Scientist: The target is a DUF2693 domain-containing protein from Bacteroides, possibly just one domain of it: MKRKIDKSKLESCKLVWKKRIAAEKGISEKCAEKTVQSCIELIERMLYGNAMIAFHKQDGTFCMEQGTLVGYEKDFHREFKITSRQMSVVYWSMEQHAWRRFMIGNLLEWKAIV

The starting binder is a nanobody, numbered sequentially along its chain: QVQLQESGGGLVQPGGSLRLSCAASGRTDSIGAMSWFRQAPGKEREFVAVAIWFGGETFYADSVQGRFTVSRDDAKNTVYLQMNSLKPEDTAVYYCAIASLDDDGDLSTYWGQGTQVTVSA

Co-folded model of the target and the binder:
Amino acid sequence: MKRKIDKSKLESCKLVWKKRIAAEKGISEKCAEKTVQSCIELIERMLYGNAMIAFHKQDGTFCMEQGTLVGYEKDFHREFKITSRQMSVVYWSMEQHAWRRFMIGNLLEWKAIV
Amino acid sequence: QVQLQESGGGLVQPGGSLRLSCAASGRTDSIGAMSWFRQAPGKEREFVAVAIWFGGETFYADSVQGRFTVSRDDAKNTVYLQMNSLKPEDTAVYYCAIASLDDDGDLSTYWGQGTQVTVSA
Repeated sequence: MKRKIDKSKLESCKLVWKKRIAAEKGISEKCAEKTVQSCIELIERMLYGNAMIAFHKQDGTFCMEQGTLVGYEKDFHREFKITSRQMSVVYWSMEQHAWRRFMIGNLLEWKAIV
Repeated sequence: QVQLQESGGGLVQPGGSLRLSCAASGRTDSIGAMSWFRQAPGKEREFVAVAIWFGGETFYADSVQGRFTVSRDDAKNTVYLQMNSLKPEDTAVYYCAIASLDDDGDLSTYWGQGTQVTVSA
């Protein structure tokens, strides 16, 4: 990404995501906020490099794989952006050689890969 | 919203060549990676090759590296799989898959119906 995400747009997305996740998972907004913040930081990392991502698939199974957003704008020929309506995060799977996604609310943890 | 048309399969002798095509139509303005997968009888579908839409990068499964070449024609929204030095082990239904984004940035993957490749004496 060549341009910073508008701080006010980012905060409105985070608020919507937080309220939706808290409602869907039946958890406090404080817990949902931690997941949302972790997801935003993961996105920021993946725009410039690789991360090991741990999450639950929609069927409940655990998944952990290396992913990135480097190449997103080149491959899809569109600017990367986040929206309040999005429910998932797209990433390129290094292991599967494919674009995949995880649901924001299902993110467990992640670690930068150098 | 994206339709895929595969073609080019058939019966060929070991050592022969085939060229598969996959043409995308419909909403093609946000097509990303275009991939080939294959499925032999009684086996799980496996990755064969991928072409990144803009940038020209390609990746291959180890089993086909050096024998298969993926390429694309941007004007026709078409990806090709040139298969050389074919072996009986390459016998499978070959599927084309395309990643596409909607207006909200949500990912969808579309699959073709498949085209049969049979390598036998």

Colleague: All the structures and binding outcomes here are predicted from computed models, not measured.

Scientist: How should the A33L candidate rank against the starting design, our template?

Colleague: Far below it in predicted binding. The binder's Ala33, in CDR1, rests against target Trp92 and makes a backbone hydrogen bond to target Asp75. Leucine yields no reliable pose, perhaps because its branched side chain needs more room than this spot offers.

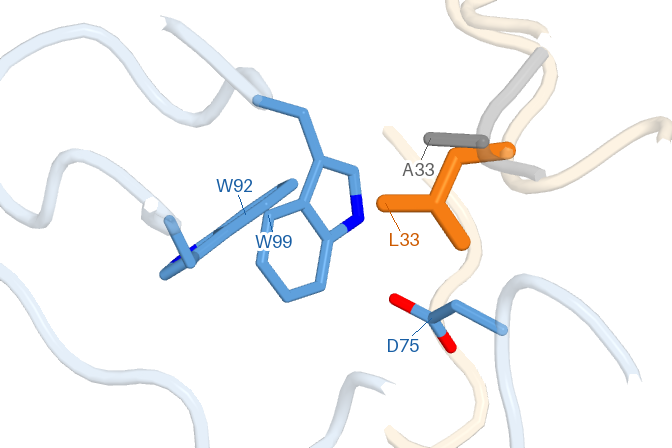
A33L near target Asp75, Trp92 and Trp99, with the old side chain gray, the new one orange and target residues blue. Here and below, any dashes link polar atoms that lie close in one sampled model; the text follows the consensus of the predictions, so the two can differ.

Scientist: Does L101F improve binding, or is it a liability?

Colleague: It's predicted to be a serious liability. Leu101 in CDR3 nestles against target Tyr72, Phe76 and Arg78, and its backbone bonds to that arginine. With phenylalanine the model finds no convincing complex. A rigid, flat ring may fit this patch less well than leucine.

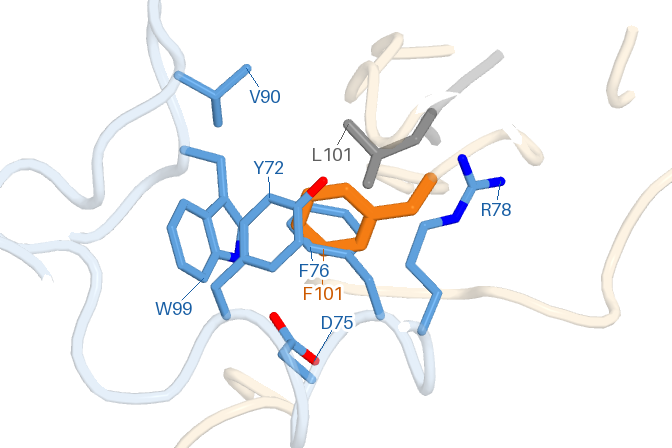
L101F overlaid on the template's pose, beside target Tyr72, Phe76 and Arg78.

Scientist: What happens to binding with S30N, F54Y and D106N?

Colleague: It likely stays put, so the template stands. In CDR1, Asn30 keeps serine's hydrogen bond to target Arg78. The CDR2 ring at 54 trades target His77 for Val70 and Gly71, while CDR3 position 106 only grazes the target either way. These conservative replacements seem tolerated together.

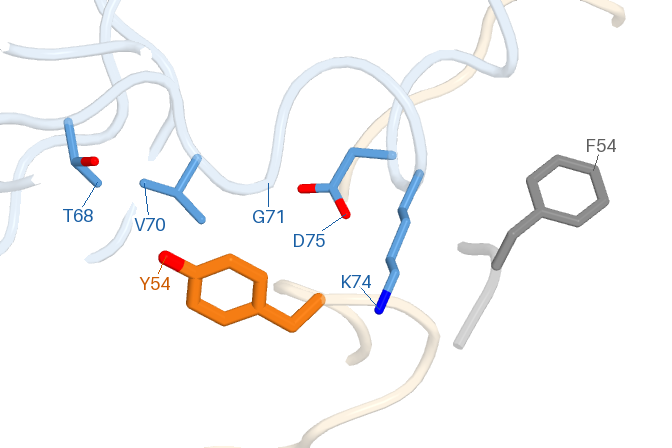
F54Y near target Val70, Gly71 and Lys74, with the old binder overlaid on the new pose.

Scientist: Tell me whether F54L, L101R and D104G affect binding.

Colleague: They seem to: predicted binding weakens sharply, with no dependable pose. The binder gives up the ring against target His77, the leucine in the aromatic patch and Asp104's salt bridge to target Arg85. Arginine at 101 might also repel target Arg78, but these effects can't be separated.

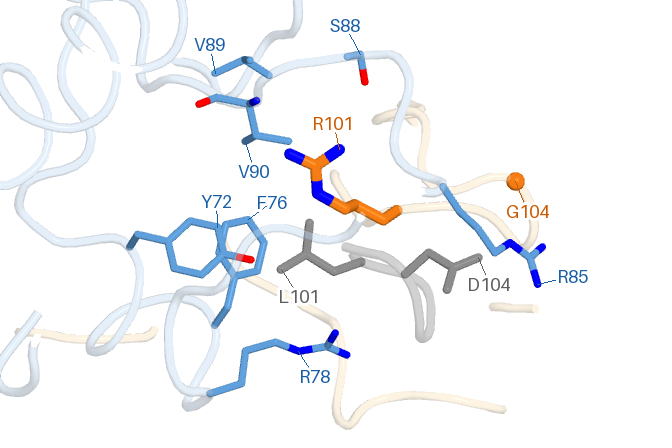
L101R and D104G overlaid on the template's pose, near target Phe76, Arg78 and Arg85.

Scientist: Do F54I, L101Y and D102S make the binder stickier?

Colleague: No, it's predicted to be far less sticky. The template's Leu101 and Asp102 both bond to target Arg78 through their backbones, and Phe54 leans on target His77. This candidate has no trustworthy pose. The ring at 101 is a suspect, given L101F, though the other replacements may contribute.

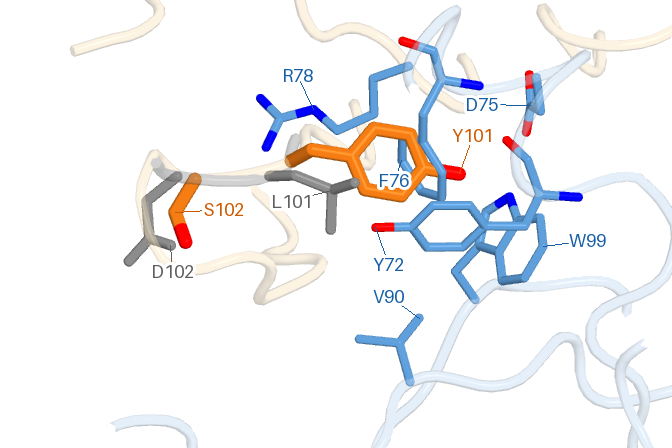
L101Y and D102S overlaid on the template's pose, near target Tyr72, Phe76 and Arg78.

Scientist: Where does a candidate with A99W, L101F and D103S rank?

Colleague: Below the template in the predictions, and its pose is uncertain. The binder's small Ala99 in CDR3 sits against target Trp99, where a bulky ring might crowd it, while Asp103 only brushes target Arg78. The contacts don't explain why the drop is milder than with L101F alone.

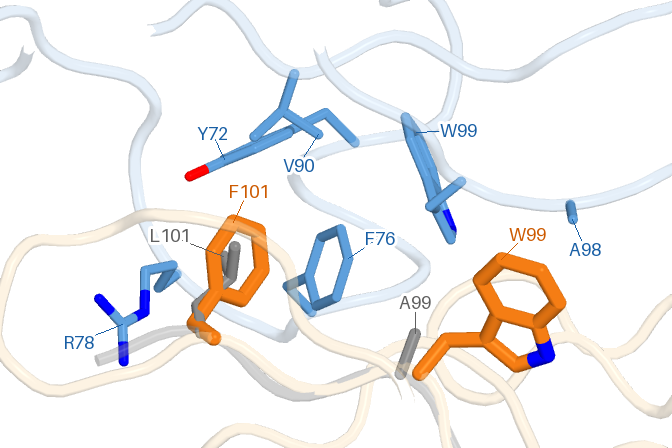
L101F and A99W overlaid on the template's pose, near target Phe76, Arg78 and Trp99.

Scientist: Is D102Y an improvement or a liability?

Colleague: A major liability, as modelled, leaving no credible pose. The binder's Asp102 bonds to target Arg78 through its backbone, which tyrosine could do in principle. Perhaps losing the negative charge or adding a ring unsettles the loop.

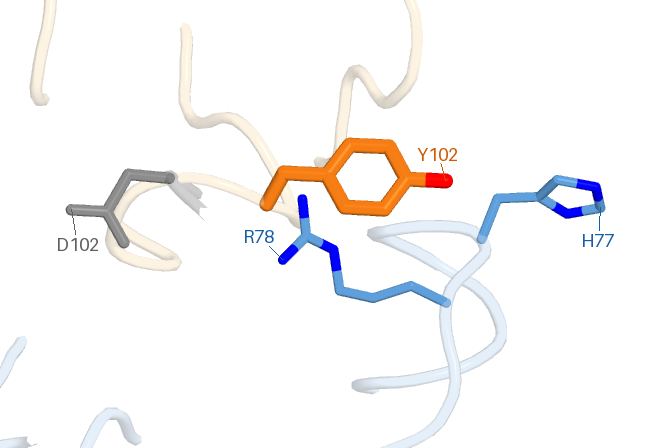
D102Y overlaid on the template's pose, beside target His77 and Arg78.

Scientist: What do V50F, F54L and L107W do to binding?

Colleague: It likely goes down a long way, and the model can't place the binder reliably. Leu107 in CDR3 lies against target Phe76, Val90, Trp99 and Arg100, and Val50 in CDR2 skims target Trp92 and His97. Enlarging both could overfill the interface, though Phe54's ring is gone too.

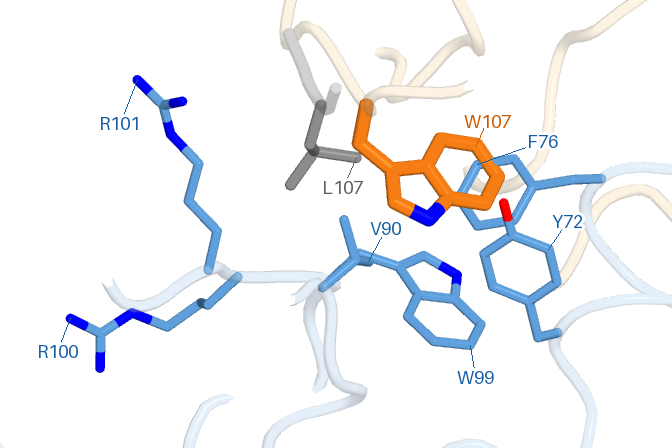
L107W overlaid on the template's pose, among target Phe76, Val90, Trp99 and Arg100.

Scientist: Tell me whether G32A, L101Y and D102E make a difference.

Colleague: They appear to: computed binding weakens greatly, and no clear pose emerges. Gly32 in CDR1 lightly touches target Asp75 and Phe76, and the other replacements alter the stretch holding target Arg78. Again a ring at 101 accompanies a loss, without being isolated.

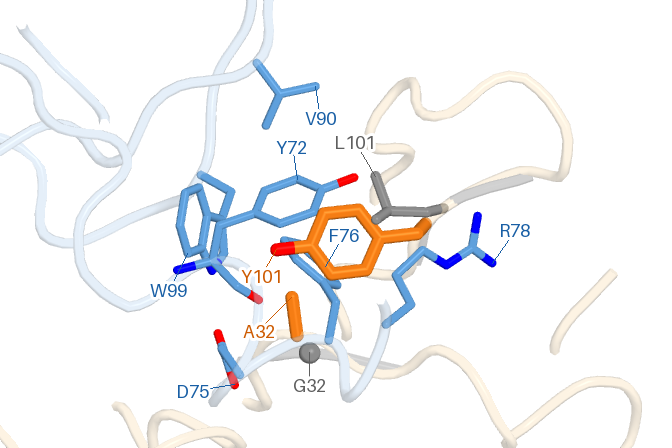
L101Y and G32A overlaid on the template's pose, near target Asp75, Phe76 and Arg78.

Scientist: Is the binder stickier with D29Q, G32D and I52P?

Colleague: No, far less sticky by prediction, with no settled pose. Asp29 in CDR1 hardly meets target Phe76, but Ile52 in CDR2 presses on target Asp75 and Trp92. Proline could distort that loop, and aspartate at 32 could repel Asp75.

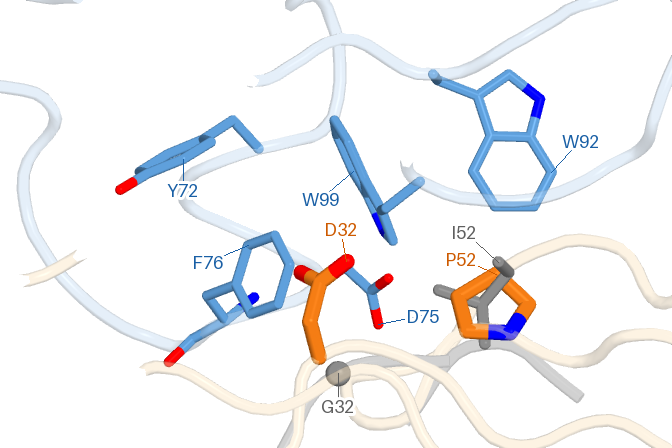
G32D and I52P overlaid on the template's pose, near target Asp75, Phe76 and Trp92.

Scientist: How does the candidate with G32I, W53R and L107E rank?

Colleague: Far below the template in modelled binding, and without a reliable pose. Glutamate puts a charge where Leu107 meets largely nonpolar target side chains. Isoleucine adds bulk at 32, and arginine replaces CDR2's Trp53, whose backbone bonds to target Asp75. Any of these could be responsible.

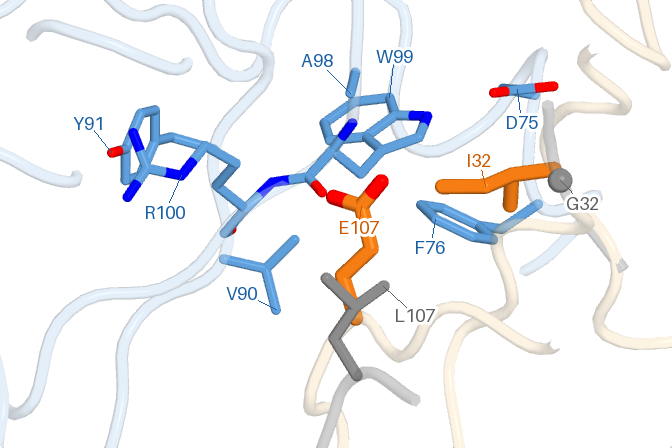
L107E and G32I overlaid on the template's pose, near target Asp75, Phe76, Val90 and Trp99.

Scientist: Does I52R help binding or hurt it?

Colleague: It's predicted to help greatly, and this becomes the template. Arg52 keeps isoleucine's packing against target Asp75 and Trp92, adding a salt bridge to Asp75 and a hydrogen bond to target Val70's backbone. Its neighbors gain too: Trp53 bonds to target His77, while Phe54 meets Val70 and bonds to Asp75 through its backbone. A long, positively tipped side chain seems to anchor the whole loop.

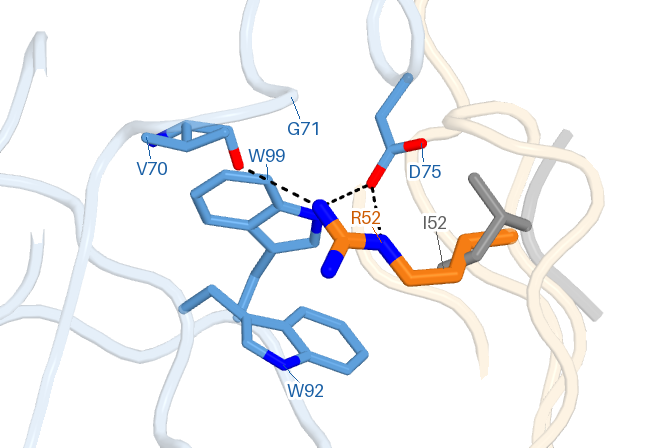
I52R beside target Val70, Asp75 and Trp92.

Scientist: What happens with I31V, F59L and D104G?

Colleague: Binding likely stays put, so the template is unchanged. CDR1 position 31 remains peripheral. In CDR2, Leu59 keeps phenylalanine's contact with target His97 but loses Trp92. Gly104 gives up the salt bridge to target Arg85, and Arg52 loses its bond to target Val70. Those contacts appear dispensable here.

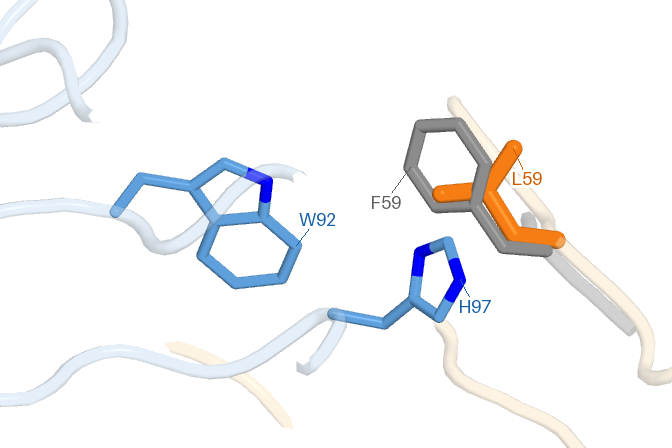
F59L beside target Trp92 and His97.

Scientist: Tell me whether D102E alone affects binding.

Colleague: It doesn't appear to in the predictions, and it isn't kept. Glu102 retains the charge but lets go of target Arg78. The binder's Asp104 loses its salt bridge to target Arg85, while its Asp106 gains one to target Arg101, which may compensate.

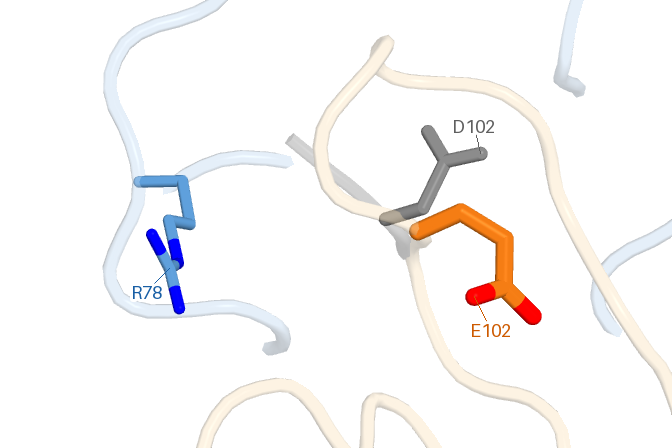
D102E near target Arg78.

Scientist: Do G105N, D106G and T109Y make it stickier?

Colleague: Yes, it's predicted to be stickier, and these CDR3 replacements all enter the template. Where glycine barely reached the target, Asn105's amide hydrogen-bonds to target Tyr72, Gln86 and the backbone of Lys81. Tyr109 bonds to target Trp99's backbone, where threonine had no steady contact, and Gly106 stays marginal. The binder's Asp104 gains a bond to target Thr83, though Leu107 leaves target Phe76. The added polar contacts plausibly explain the gain, but no single replacement can claim it.

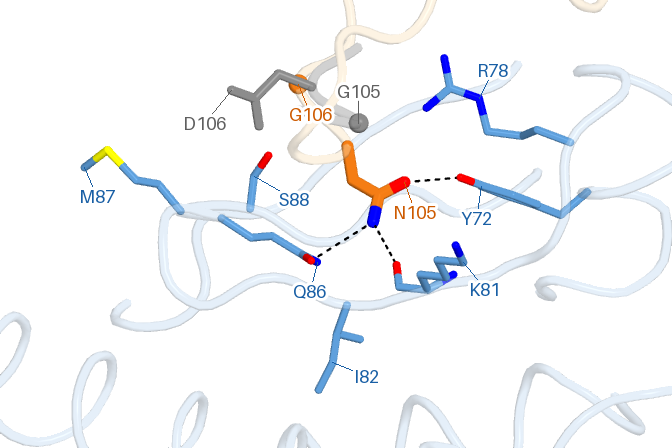
G105N and D106G near target Tyr72, Lys81, Gln86 and Ser88.

Scientist: How should A33P, G56N and S100E together be ranked?

Colleague: Above the template in predicted binding, so they all carry forward. Alanine at 33 only skims the target in that template, whereas Pro33 sits against target Asp75 and Trp99, and nearby Ile31 gains a backbone bond to target His77. Compact proline may fit where leucine seemed not to. Positions 56 in CDR2 and 100 in CDR3 make no steady target contact before or after, but could act indirectly.

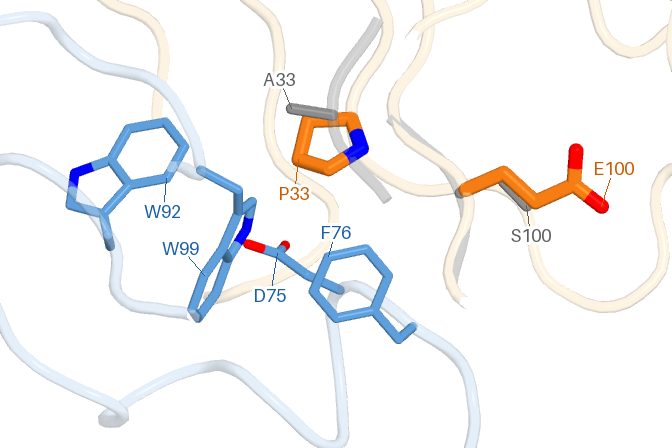
A33P and S100E near target Asp75, Trp92 and Trp99.

Scientist: Do R52H, W53G and F54Y improve binding, or are they a liability?

Colleague: A large liability, according to the model. His52 still hydrogen-bonds to target Asp75 and touches Trp92, but loses the salt bridge and the bond to Val70. Gly53 abandons tryptophan's hold on target Lys74, Asp75 and His77, and Tyr54 keeps only Lys74. Since F54Y was tolerated in an earlier combination, the other replacements are likelier causes.

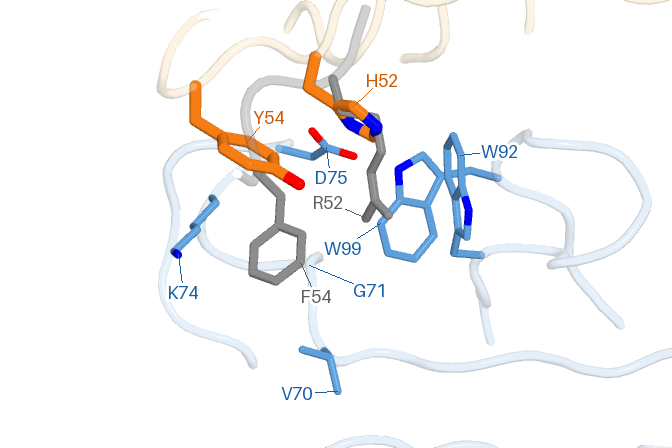
R52H and F54Y near target Val70, Lys74, Asp75 and Trp92.

Scientist: What happens to binding with D103V?

Colleague: It likely holds steady, and the template stays. Either residue only brushes target Arg78 and Thr83, so the charge seems unimportant. The binder's Asn105 gains a bond to Arg78 as Leu101 loses its own, and Trp53's bond to target His77 also goes, with no evident net cost.

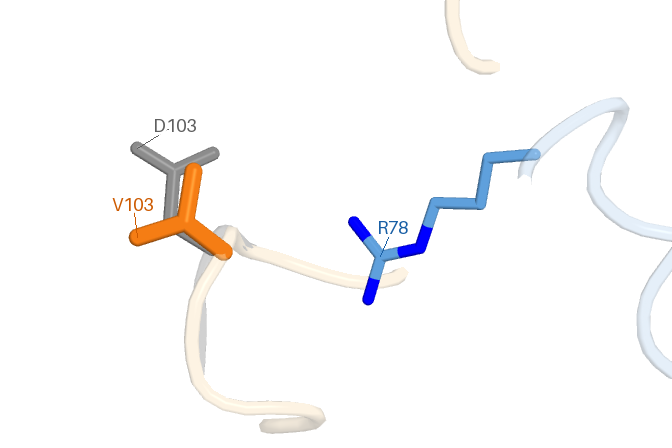
D103V near target Arg78.

Scientist: Tell me whether D29S, W53H and L101W affect binding.

Colleague: They seem to: predicted binding falls steeply. Position 29 stays peripheral, and His53 keeps tryptophan's hydrogen bonds but no longer packs against target Asp75. Trp101 adds a bond to target Tyr72 and touches Val90, yet the backbone bonds from binder positions 101 and 102 to target Arg78 vanish. So do Arg52's bond to target Val70 and Asp104's to target Thr83. Despite a new salt bridge from Asp103 to target Arg78, the larger ring may displace the loop, though it isn't tested alone.

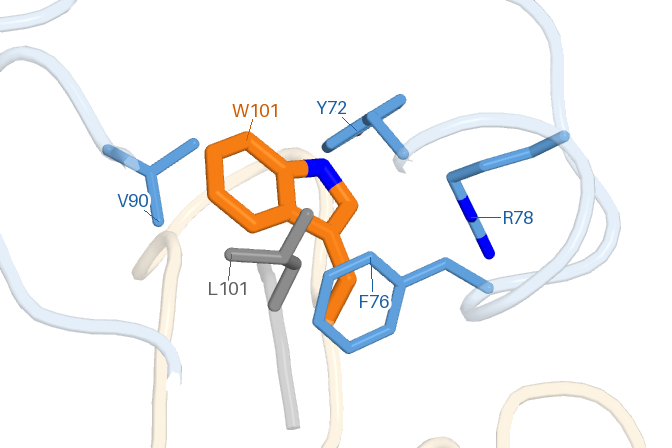
L101W among target Tyr72, Phe76, Arg78 and Val90.

Scientist: Which design is best overall?

Colleague: The template carrying A33P, I52R, G56N, S100E, G105N, D106G and T109Y, predicted to bind far better than the start and with a confidently modelled interface: QVQLQESGGGLVQPGGSLRLSCAASGRTDSIGPMSWFRQAPGKEREFVAVARWFGNETFYADSVQGRFTVSRDDAKNTVYLQMNSLKPEDTAVYYCAIAELDDDNGLSYYWGQGTQVTVSA

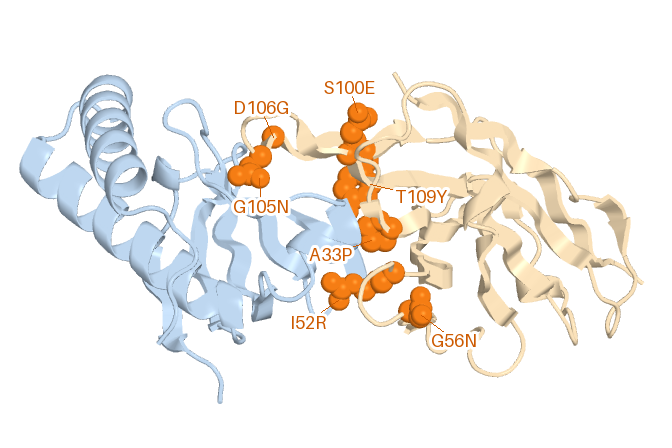
The final complex, with the target pale blue, the binder pale orange and the side chains that differ from the start as orange spheres.

Scientist: So what does this target want from a binder?

Colleague: The predictions most clearly favor arginine at binder position 52, pairing with target Asp75 and lying against Trp92. Beside it, they favor keeping Trp53 and an aromatic residue at 54 along the target's Val70 to His77 stretch. In CDR3, they favor leucines at 101 and 107 against the patch formed by target Tyr72, Phe76, Val90 and Trp99. Compact Pro33 and the hydrogen-bonding Asn105 and Tyr109 also look useful, though each is supported only within a combination.

The predictions disfavor leucine at binder position 33, rings at 101 and tyrosine at 102. Candidates that replace Gly32 or Leu107 also fare poorly, always with other replacements present. Binder positions 103 and 104 look more forgiving.